# Nanobody design against a DUF1311 protein

The target was the DUF1311 domain-containing protein from Sphingomonas paeninsulae.

Target sequence: MIALLIMAAAATCADATTQLEMTMCAGNDAARADVNINRQWSVTYGVMKKRDGSDKTRGGGPGYAPTLLAAQRAWLQFRDKQCVVEGLEYSGGSMQPMIIASCRARMTDMRTKQLAKLVESK

Starting nanobody, numbered sequentially rather than by an antibody scheme: QVQLVESGGGLVQAGGSLRLSCAASGSDFIGRTMGWYRQAPGKQRDFLAVIAKSGRQRYADSVKGRFTISRDNAKNTAYLQMNSLKVEDTAVYYCAAFLYGEYWTLYWGQGTQVTVSS

Predicted structure:
Amino acid sequence: MIALLIMAAAATCADATTQLEMTMCAGNDAARADVNINRQWSVTYGVMKKRDGSDKTRGGGPGYAPTLLAAQRAWLQFRDKQCVVEGLEYSGGSMQPMIIASCRARMTDMRTKQLAKLVESK
Amino acid sequence: QVQLVESGGGLVQAGGSLRLSCAASGSDFIGRTMGWYRQAPGKQRDFLAVIAKSGRQRYADSVKGRFTISRDNAKNTAYLQMNSLKVEDTAVYYCAAFLYGEYWTLYWGQGTQVTVSS
């Protein structure tokens, strides 16, 4: 089921030529990126909470999990504002939603990789 | 990452012809759709033509019958043949690539000037 849907979307997007088709493809990428970051967030945040429970060196300040949560909230605001900026070059045009969605997908996948790196073994 | 380099621009008399080339280099030219856009001074960047990997094409109404997009996947190159040029076609012409791999991502070339004189 999932593999069949992915193949159909890939074939459709490989042949996209209208602005509507291209915007839908960028939107699909943004939706996939959102699913992936939510999955990675659960893993990374869980590890950070576990580190807080076992860390005996922390003074009186925030631990790993609250610090990461603050960083994630700042990143979310940055992503949304940056993607609006990128879309402004196309303001009032039919390309604007495609550019915003493509930016959202790119920045979200980059953040997912950053979150994954925080919990990679060395 | 993809780099797009346009060439073939220049000065041409009205009624003349010009062929633009867009050489793509980097991770994946063969992914998706290549396109041509143009931007005249003080105007937004306007769609002209796109060509999918399969050869499926689409044109803006303003250039149908005068402009032809094509691609050579072996050379990682897209072309825009422009015939019956008008002074109104004077603009910077940009190649675009819409990649499929990691994301549906738009890349632009640096642009090539086309000037049509009367």
């Amino acid at each position: 089921m999932i593999a069949l849907l992915i193949m159909a979307a890939a074939a459709t997007c490989a042949d996209a030529t209208t602005q509507l088709e291209m915007t839908m493809c960028a939107g699909n990428d943004a939706a996939r990126a959102d699913v992936n970051i939510n999955r990675q967030w659960s893993v990374t945040y869980g590890v950070m909470k576990k580190r807080d429970g076992s860390d005996k060196t922390r003074g009186g300040g925030p631990g790993y999990a609250p610090t990461l949560l603050a960083a994630q909230r700042a990143w979310l605001q940055f992503r949304d504002k940056q993607c609006v900026v990128e879309g402004l070059e196309y303001s009032g045009g039919s390309m604007q939603p495609m550019i915003i969605a493509s930016c959202r997908a790119r920045m979200t996948d980059m953040r997912t990789k950053q979150l994954a790196k925080l919990v990679e073994s060395k | 990452q993809v780099q797009l380099v346009e060439s073939g621009g220049g000065l041409v008399q009205a009624g003349g012809s010009l062929r633009l080339s867009c050489a793509a280099s980097g991770s994946d030219f063969i992914g998706r759709t290549m396109g041509w856009y143009r931007q005249a001074p003080g105007k937004q960047r306007d769609f002209l033509a796109v060509i999918a990997k399969s050869g499926r094409q689409r044109y803006a109404d303003s250039v149908k019958g005068r402009f032809t997009i094509s691609r050579d996947n072996a050379k990682n190159t897209a072309y825009l043949q422009m015939n019956s040029l008008k002074v109104e076609d004077t603009a910077v012409y940009y190649c675009a690539a819409f990649l499929y791999g990691e994301y549906w991502t738009l890349y632009w070339g640096q642009g090539t000037q086309v000037t049509v004189s009367s």

All structures and binding effects described here were computed, and none was measured.

## 1. Arg56→Tyr

When Arg56→Tyr was introduced into the binder's CDR2, the predicted verdict for binding was impairment. The arginine had formed salt bridges with the target's Asp15 and Glu21 and hydrogen bonds with Thr17 and the Asp15 backbone. The variant could not be placed reliably on the target. A rigid, neutral ring was probably a poor substitute for a flexible positive side chain beside two acids.

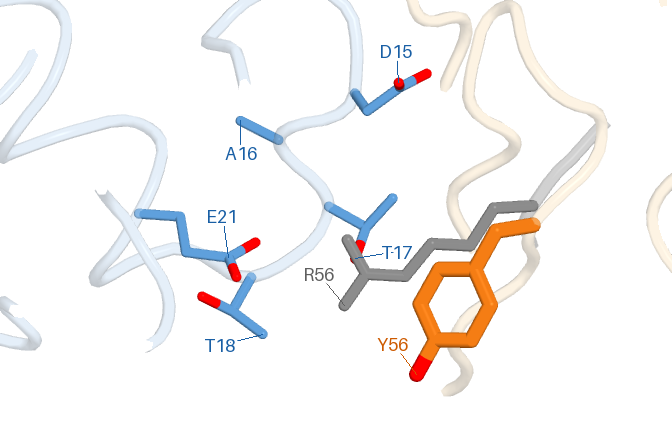
Arg56→Tyr near target Asp15, Thr17 and Glu21, with the old side chain gray, the new one orange and target residues blue. The close-ups each come from a single predicted structure, whose polar contacts are dashed; the text goes by what most predictions agree on, which may be fewer bonds.

## 2. Gly31→Ile

Gly31→Ile, in CDR1, seemed to diminish predicted affinity. The glycine had made no consistent contact with the target, and the variant had no dependable binding pose, so contacts offered no explanation. Glycine permits backbone angles that other residues resist, and the loop may have needed that freedom.

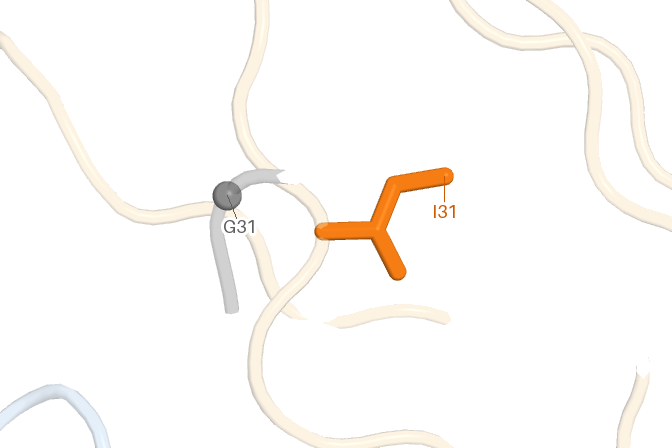
Gly31→Ile, with no target residue close enough to draw.

## 3. Glu102→Ser

With Glu102→Ser engineered into CDR3, the target was predicted to find the binder a far tighter partner. The glutamate had only grazed the target's Asp109 and Lys113, whereas the serine's backbone hydrogen-bonded to target Arg32. Binder Tyr100 gained packing against Cys25 and a hydrogen bond to Asp29, and binder Ser54 gained a backbone bond to Asp15. Binder Trp104 gave up its backbone bonds to target Asp29 and Ser102.

Removing a long acidic side chain near the target's own acids may have let the loop settle more favorably. This design became the incumbent, the best so far and the basis for further changes.

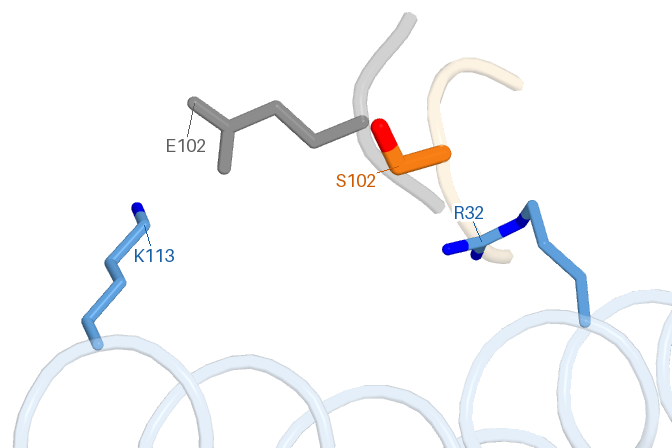
Glu102→Ser with target Arg32 and Lys113.

## 4. Thr33→Tyr and Arg56→His

When Thr33→Tyr in CDR1 and Arg56→His in CDR2 were introduced together, the computed verdict was severe impairment. The tyrosine kept the threonine's hydrogen bond to the backbone of target Ala16 and added packing on Ala16, Thr17 and Met22. The histidine merely brushed Thr17, giving up the arginine's hydrogen bonds and its salt bridge to Glu21. Binder Ser54 also lost its bonds to Asp15. CDR2 appeared to have loosened, although neither change could be blamed alone.

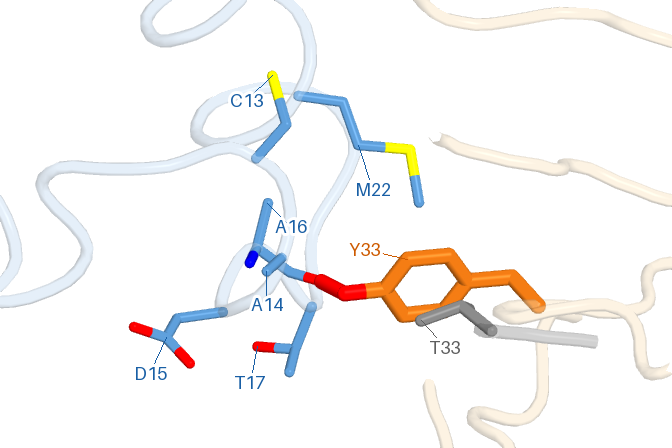
Thr33→Tyr with target Ala16, Thr17 and Met22.

## 5. Trp104→Phe

Trp104→Phe, in CDR3, seemed to diminish predicted affinity sharply. The tryptophan had nestled among the target's Cys13, Ala16, Met22, Cys25, Ala26 and Met98 and hydrogen-bonded to the Met22 backbone. Phenylalanine no longer reached Cys13 or Ala16 and had no ring NH for that bond. It gained backbone bonds to target Asp29 and Ser102, but binder Tyr100 lost hold of Asp29. The smaller ring probably underfilled this hydrophobic pocket.

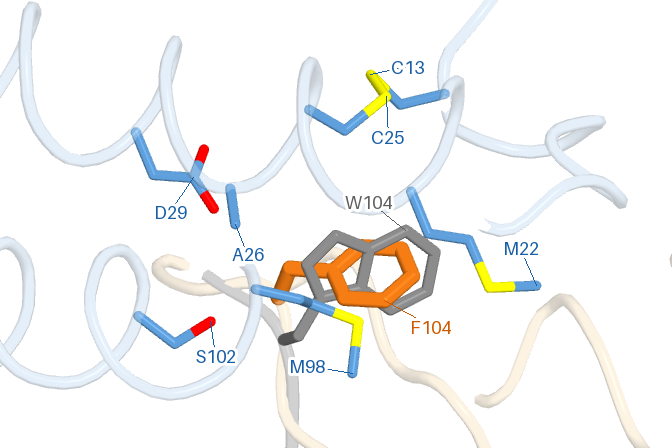
Trp104→Phe among target Cys13, Met22, Cys25, Ala26 and Met98.

## 6. Ser102→Thr and Leu106→His

With Ser102→Thr and Leu106→His engineered into CDR3, the modelled binder was a far looser partner. The threonine only skimmed target Asp29 and Arg32, without the serine's backbone bond to Arg32. The leucine had rested on target Met98 and Ile99, and the histidine kept only Ile99. Either a branched side chain in a tight loop or a polar ring on a greasy patch could have been responsible.

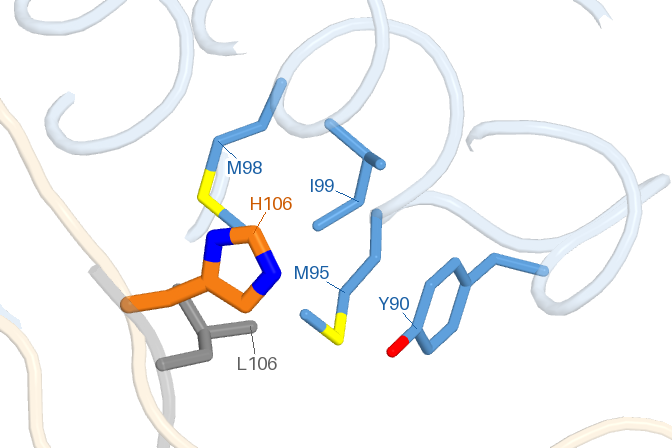
Leu106→His with target Met95, Met98 and Ile99.

## 7. Arg58→Leu

When Arg58→Leu was introduced into CDR2, the predicted verdict was heavy impairment. The arginine had lain against the target's Thr17 and Thr18 and hydrogen-bonded to the Thr17 backbone. Leucine retained only the packing on Thr18. This polar target loop apparently favored a side chain with both reach and a hydrogen-bond donor.

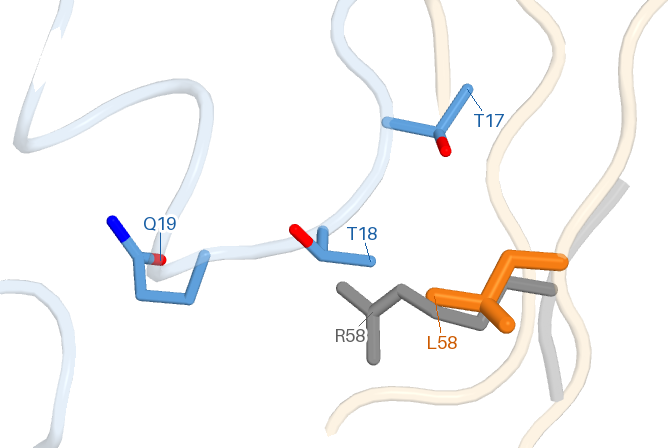
Arg58→Leu with target Thr17, Thr18 and Gln19.

## 8. Gly31→Pro

Gly31→Pro seemed to diminish computed affinity greatly. In the incumbent, this CDR1 glycine just grazed target Ala14, and the proline made no lasting contact. Farther away, binder Ser54 lost its backbone bond to Asp15 and binder Tyr100 lost its contacts with Asp29. Together with the isoleucine result, this suggested that glycine's flexibility or small size helped position the loops.

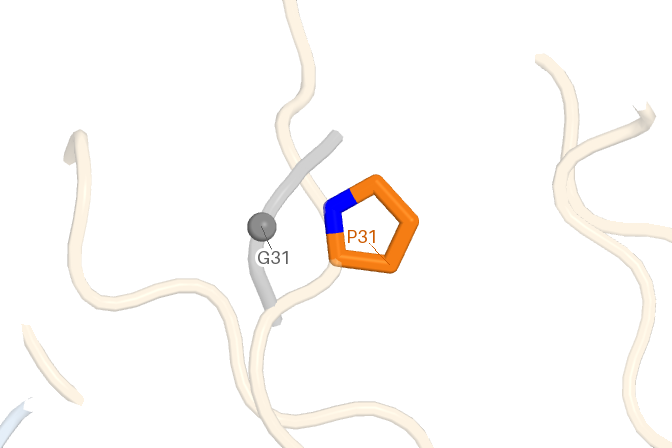
Gly31→Pro, with the old binder laid onto the new pose and no target residue near enough to draw.

## 9. Arg56→Lys

With Arg56→Lys engineered into CDR2, the target was expected to find the binder a tighter partner. The lysine simply packed on target Thr17, without the arginine's hydrogen bonds or its salt bridge to Glu21. Binder Thr33 also lost its bond to Ala16, so the contacts did not explain the gain. Unlike tyrosine or histidine, lysine preserved a flexible positive charge near Asp15 and Glu21, which may have mattered more than any single bond. The variant became the incumbent.

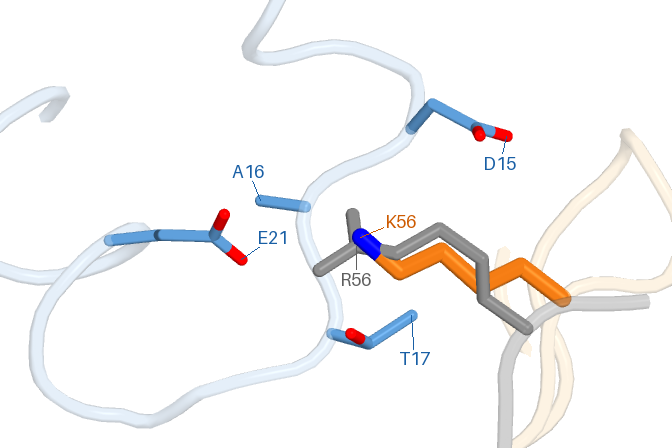
Arg56→Lys with target Asp15, Thr17 and Glu21.

## 10. Thr33→Ile

When Thr33→Ile was introduced into CDR1, the modelled verdict was severe impairment. The threonine had lightly touched the target's Ala14, Ala16 and Met22, and the isoleucine packed on Ala16. However, binder Ser54 lost its backbone bond to Asp15, and framework Gln44 lost contact with target Ser91 and Gly92. As with tyrosine here, added packing came with losses elsewhere, suggesting little room for extra bulk.

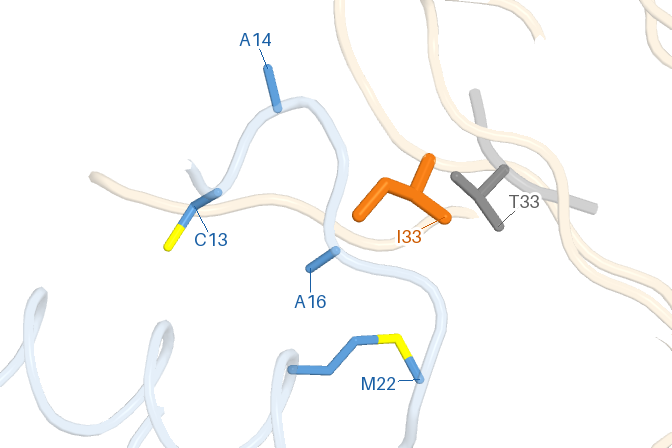
Thr33→Ile with target Ala14, Ala16 and Met22.

## 11. Lys53→Arg

Lys53→Arg, in CDR2, seemed to leave predicted affinity intact. Both side chains made only glancing contact with target Asp15, so a swap that conserved charge probably had little to disturb. Binder Lys56 gained a salt bridge to Glu21 without evident benefit, and the incumbent stayed.

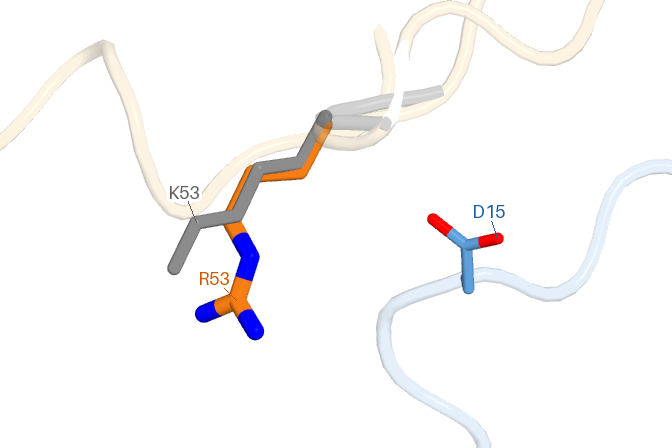
Lys53→Arg beside target Asp15.

## 12. Gln57→Thr and Leu99→Val

With Gln57→Thr in CDR2 and Leu99→Val in CDR3, the binder was predicted to be an essentially unchanged partner. Neither position held a steady contact with the target before or after, which probably explained the tolerance. The salt bridge from binder Lys56 to target Glu21 appeared again, while binder Trp104 lost its packing on Ala16. Neither change was kept.

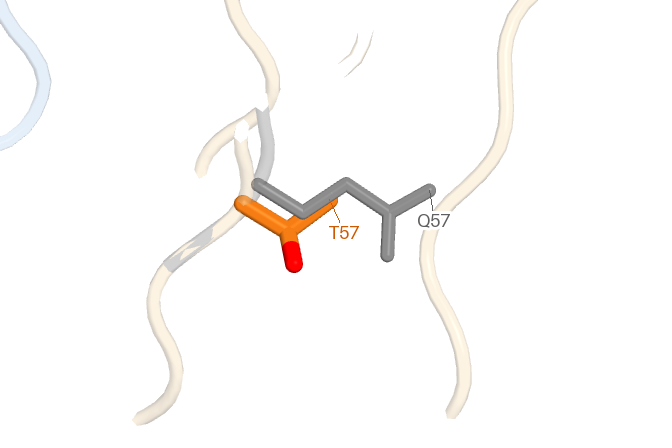
Gln57→Thr, with no target residue within drawing range.

## 13. Tyr100→Pro and Ser102→Gly

When Tyr100→Pro and Ser102→Gly were introduced into CDR3, the computed verdict was major impairment. The tyrosine had covered the target's Cys13, Ala14, Cys25 and Asp29 and hydrogen-bonded to Asp29, and the proline replaced none of this. The glycine preserved the backbone bond to target Arg32. The contacts cast suspicion on the proline, though this step alone could not separate the two.

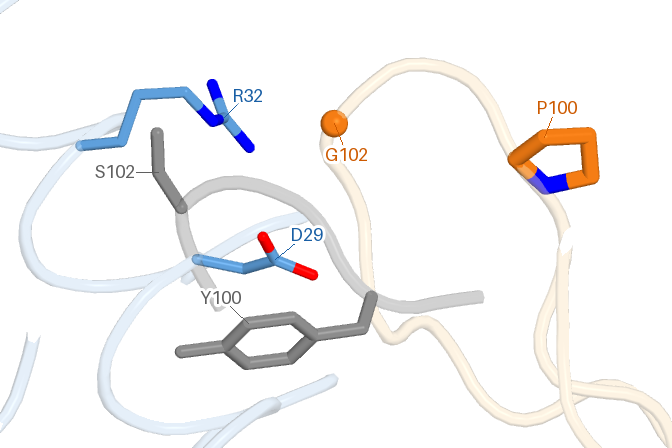
Tyr100→Pro and Ser102→Gly with target Asp29 and Arg32, the old binder laid onto the new pose.

## 14. Tyr103→Met

Tyr103→Met, in CDR3, seemed to diminish predicted affinity steeply. The tyrosine had packed on Ala105 and Arg106 of a target helix, whereas the methionine only brushed Asp29, Arg32 and Asp109. Binder Phe98 lost its packing on Met95, and framework Gln44 and Arg45 moved against target Tyr90. The flat ring probably braced the loop in a way that a flexible chain could not.

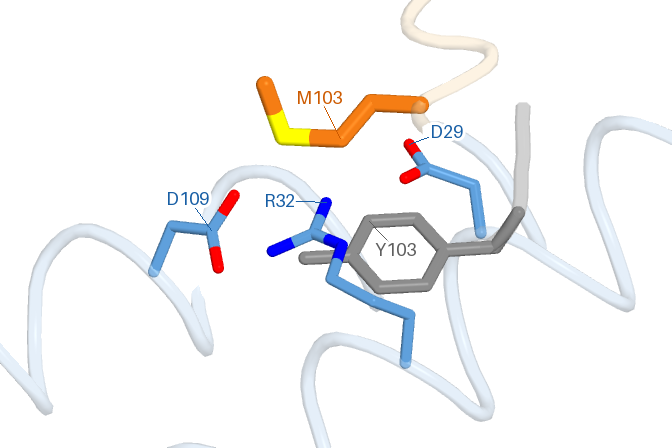
Tyr103→Met with target Asp29, Arg32 and Asp109, the old binder laid onto the new pose.

## 15. Ser102→Gly

With Ser102→Gly alone engineered into CDR3, the target was expected to find the binder much the same partner. The backbone bond to target Arg32 survived, so the serine hydroxyl appeared dispensable, and the benefit in step 3 probably came from removing glutamate. The result also pointed to Tyr100→Pro as the damaging change in step 13. The incumbent kept its serine.

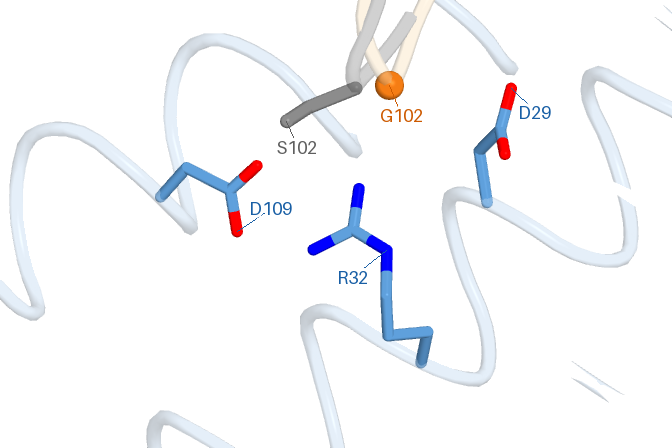
Ser102→Gly with target Asp29, Arg32 and Asp109.

## 16. Trp104→Phe with Lys56 present

When Trp104→Phe was introduced into the incumbent that now carried Lys56, the predicted verdict was severe impairment, as before. The phenylalanine packed only on target Ala26 and Met98, losing Cys13, Ala16 and Met22 along with the bond to the Met22 backbone. Its own backbone bonds to target Asp29 and Ser102 again did not compensate. The preference for tryptophan thus held in two backgrounds.

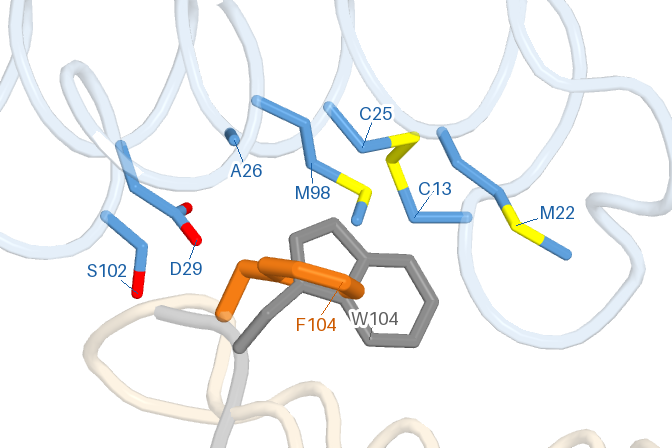
Trp104→Phe with target Cys13, Met22, Ala26, Asp29 and Met98.

## 17. Ser54→Glu and Tyr103→Asn

Ser54→Glu in CDR2, combined with Tyr103→Asn in CDR3, seemed to diminish modelled affinity greatly. The serine had hydrogen-bonded to target Asp15, and the glutamate instead put a negative charge beside that acid. The asparagine, like methionine earlier, lost the packing on target Ala105 and Arg106. Charge repulsion and the missing ring were both plausible causes, and their shares could not be separated.

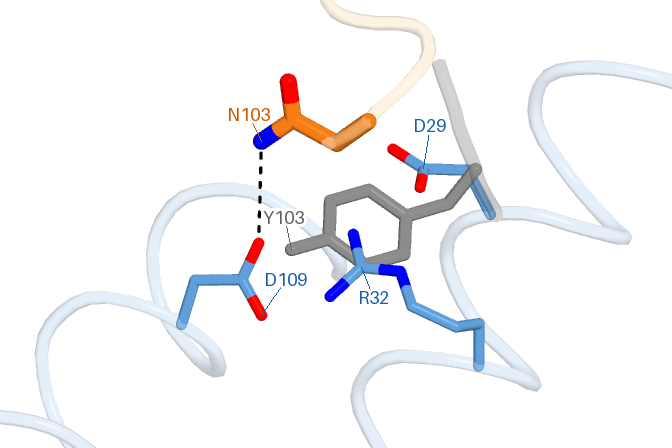
Tyr103→Asn with target Asp29, Arg32 and Asp109, the old binder laid onto the new pose.

## 18. Phe98→Pro

With Phe98→Pro engineered into CDR3, the computed binder was a far looser partner. The phenylalanine had packed against three target methionines, Met22, Met95 and Met98, whose pliable, sulfur-bearing chains suit an aromatic ring. No trustworthy pose emerged for the variant. Proline removed that ring and may also have distorted the base of the loop.

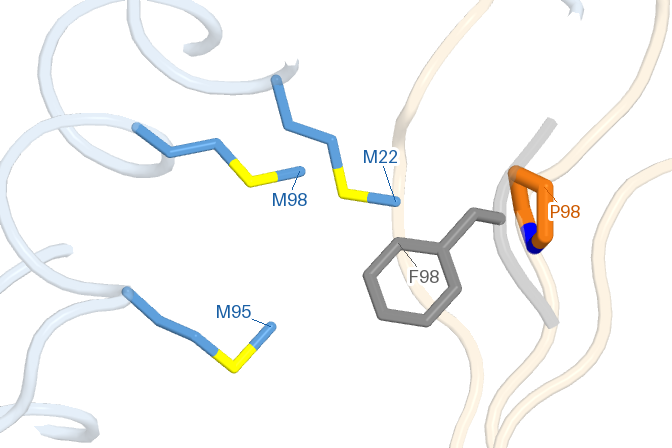
Phe98→Pro with target Met22, Met95 and Met98, the variant laid onto the earlier design's pose.

## 19. Arg32→Thr and Tyr100→His

When the binder received Arg32→Thr in CDR1 and Tyr100→His in CDR3, the predicted verdict was improvement. Neither residue at binder position 32 made steady contact with the target. The histidine kept the tyrosine's packing on target Cys13 and Asp29 and its hydrogen bond to Asp29, but no longer reached Ala14 or Cys25. Binder Trp104 packed on Cys25 instead. The smaller polar ring may have made room for the tryptophan, but neither change was tested alone. Both were kept in the new incumbent.

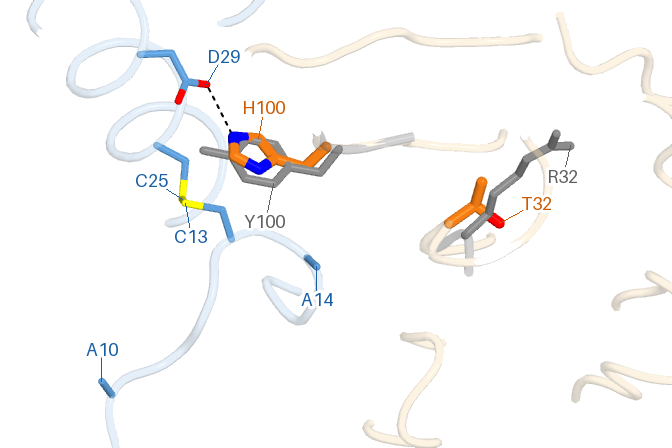
Tyr100→His and Arg32→Thr with target Cys13, Ala14, Cys25 and Asp29.

## The resulting design and what the target favored

The best design came from step 19 and carried Arg32→Thr, Arg56→Lys, Tyr100→His and Glu102→Ser. It was predicted to bind far better than the starting nanobody, with a confidently modelled interface.

Final sequence: QVQLVESGGGLVQAGGSLRLSCAASGSDFIGTTMGWYRQAPGKQRDFLAVIAKSGKQRYADSVKGRFTISRDNAKNTAYLQMNSLKVEDTAVYYCAAFLHGSYWTLYWGQGTQVTVSS

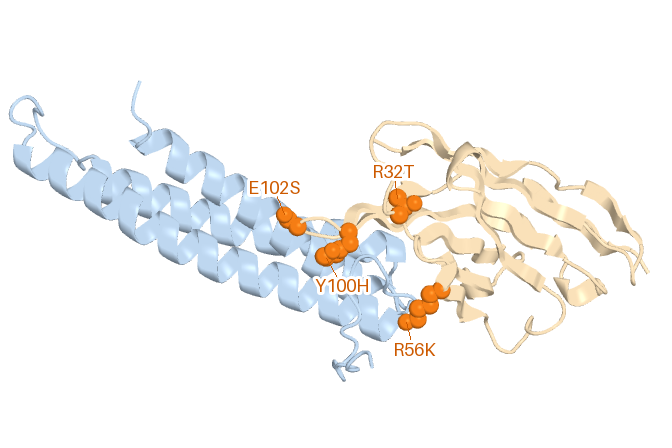
The final complex, with the target pale blue, the binder pale orange and side chains that differ from the start as orange spheres.

The predictions favored an aromatic CDR3 against the target's helices: Trp104 in the pocket around Met22, Phe98 against the methionines, and Tyr103 on Ala105 and Arg106. Binder position 100 suited a ring able to hydrogen-bond to target Asp29, and position 102 a small residue whose backbone reached target Arg32. Binder Leu106 covered target Ile99, while framework Tyr37 and Trp108 met Met95, with Trp108 also bonding to Tyr90. Their individual contributions were not isolated.

Along the target loop from Asp15 to Thr18, the predictions favored a polar, positive CDR2, with Ser54 bonding to Asp15, lysine at 56 and Arg58 reaching the Thr17 backbone. Binder Val50 and Ala52 added packing, and positions 53, 57 and 99 tolerated the mild changes tried.

The predictions argued against replacing the binder's Gly31, enlarging Thr33, putting a ring at 56, shrinking Trp104 or removing the rings at 98, 100 and 103. They also disfavored glutamate at 102 and, less certainly, at 54, both near acidic target residues.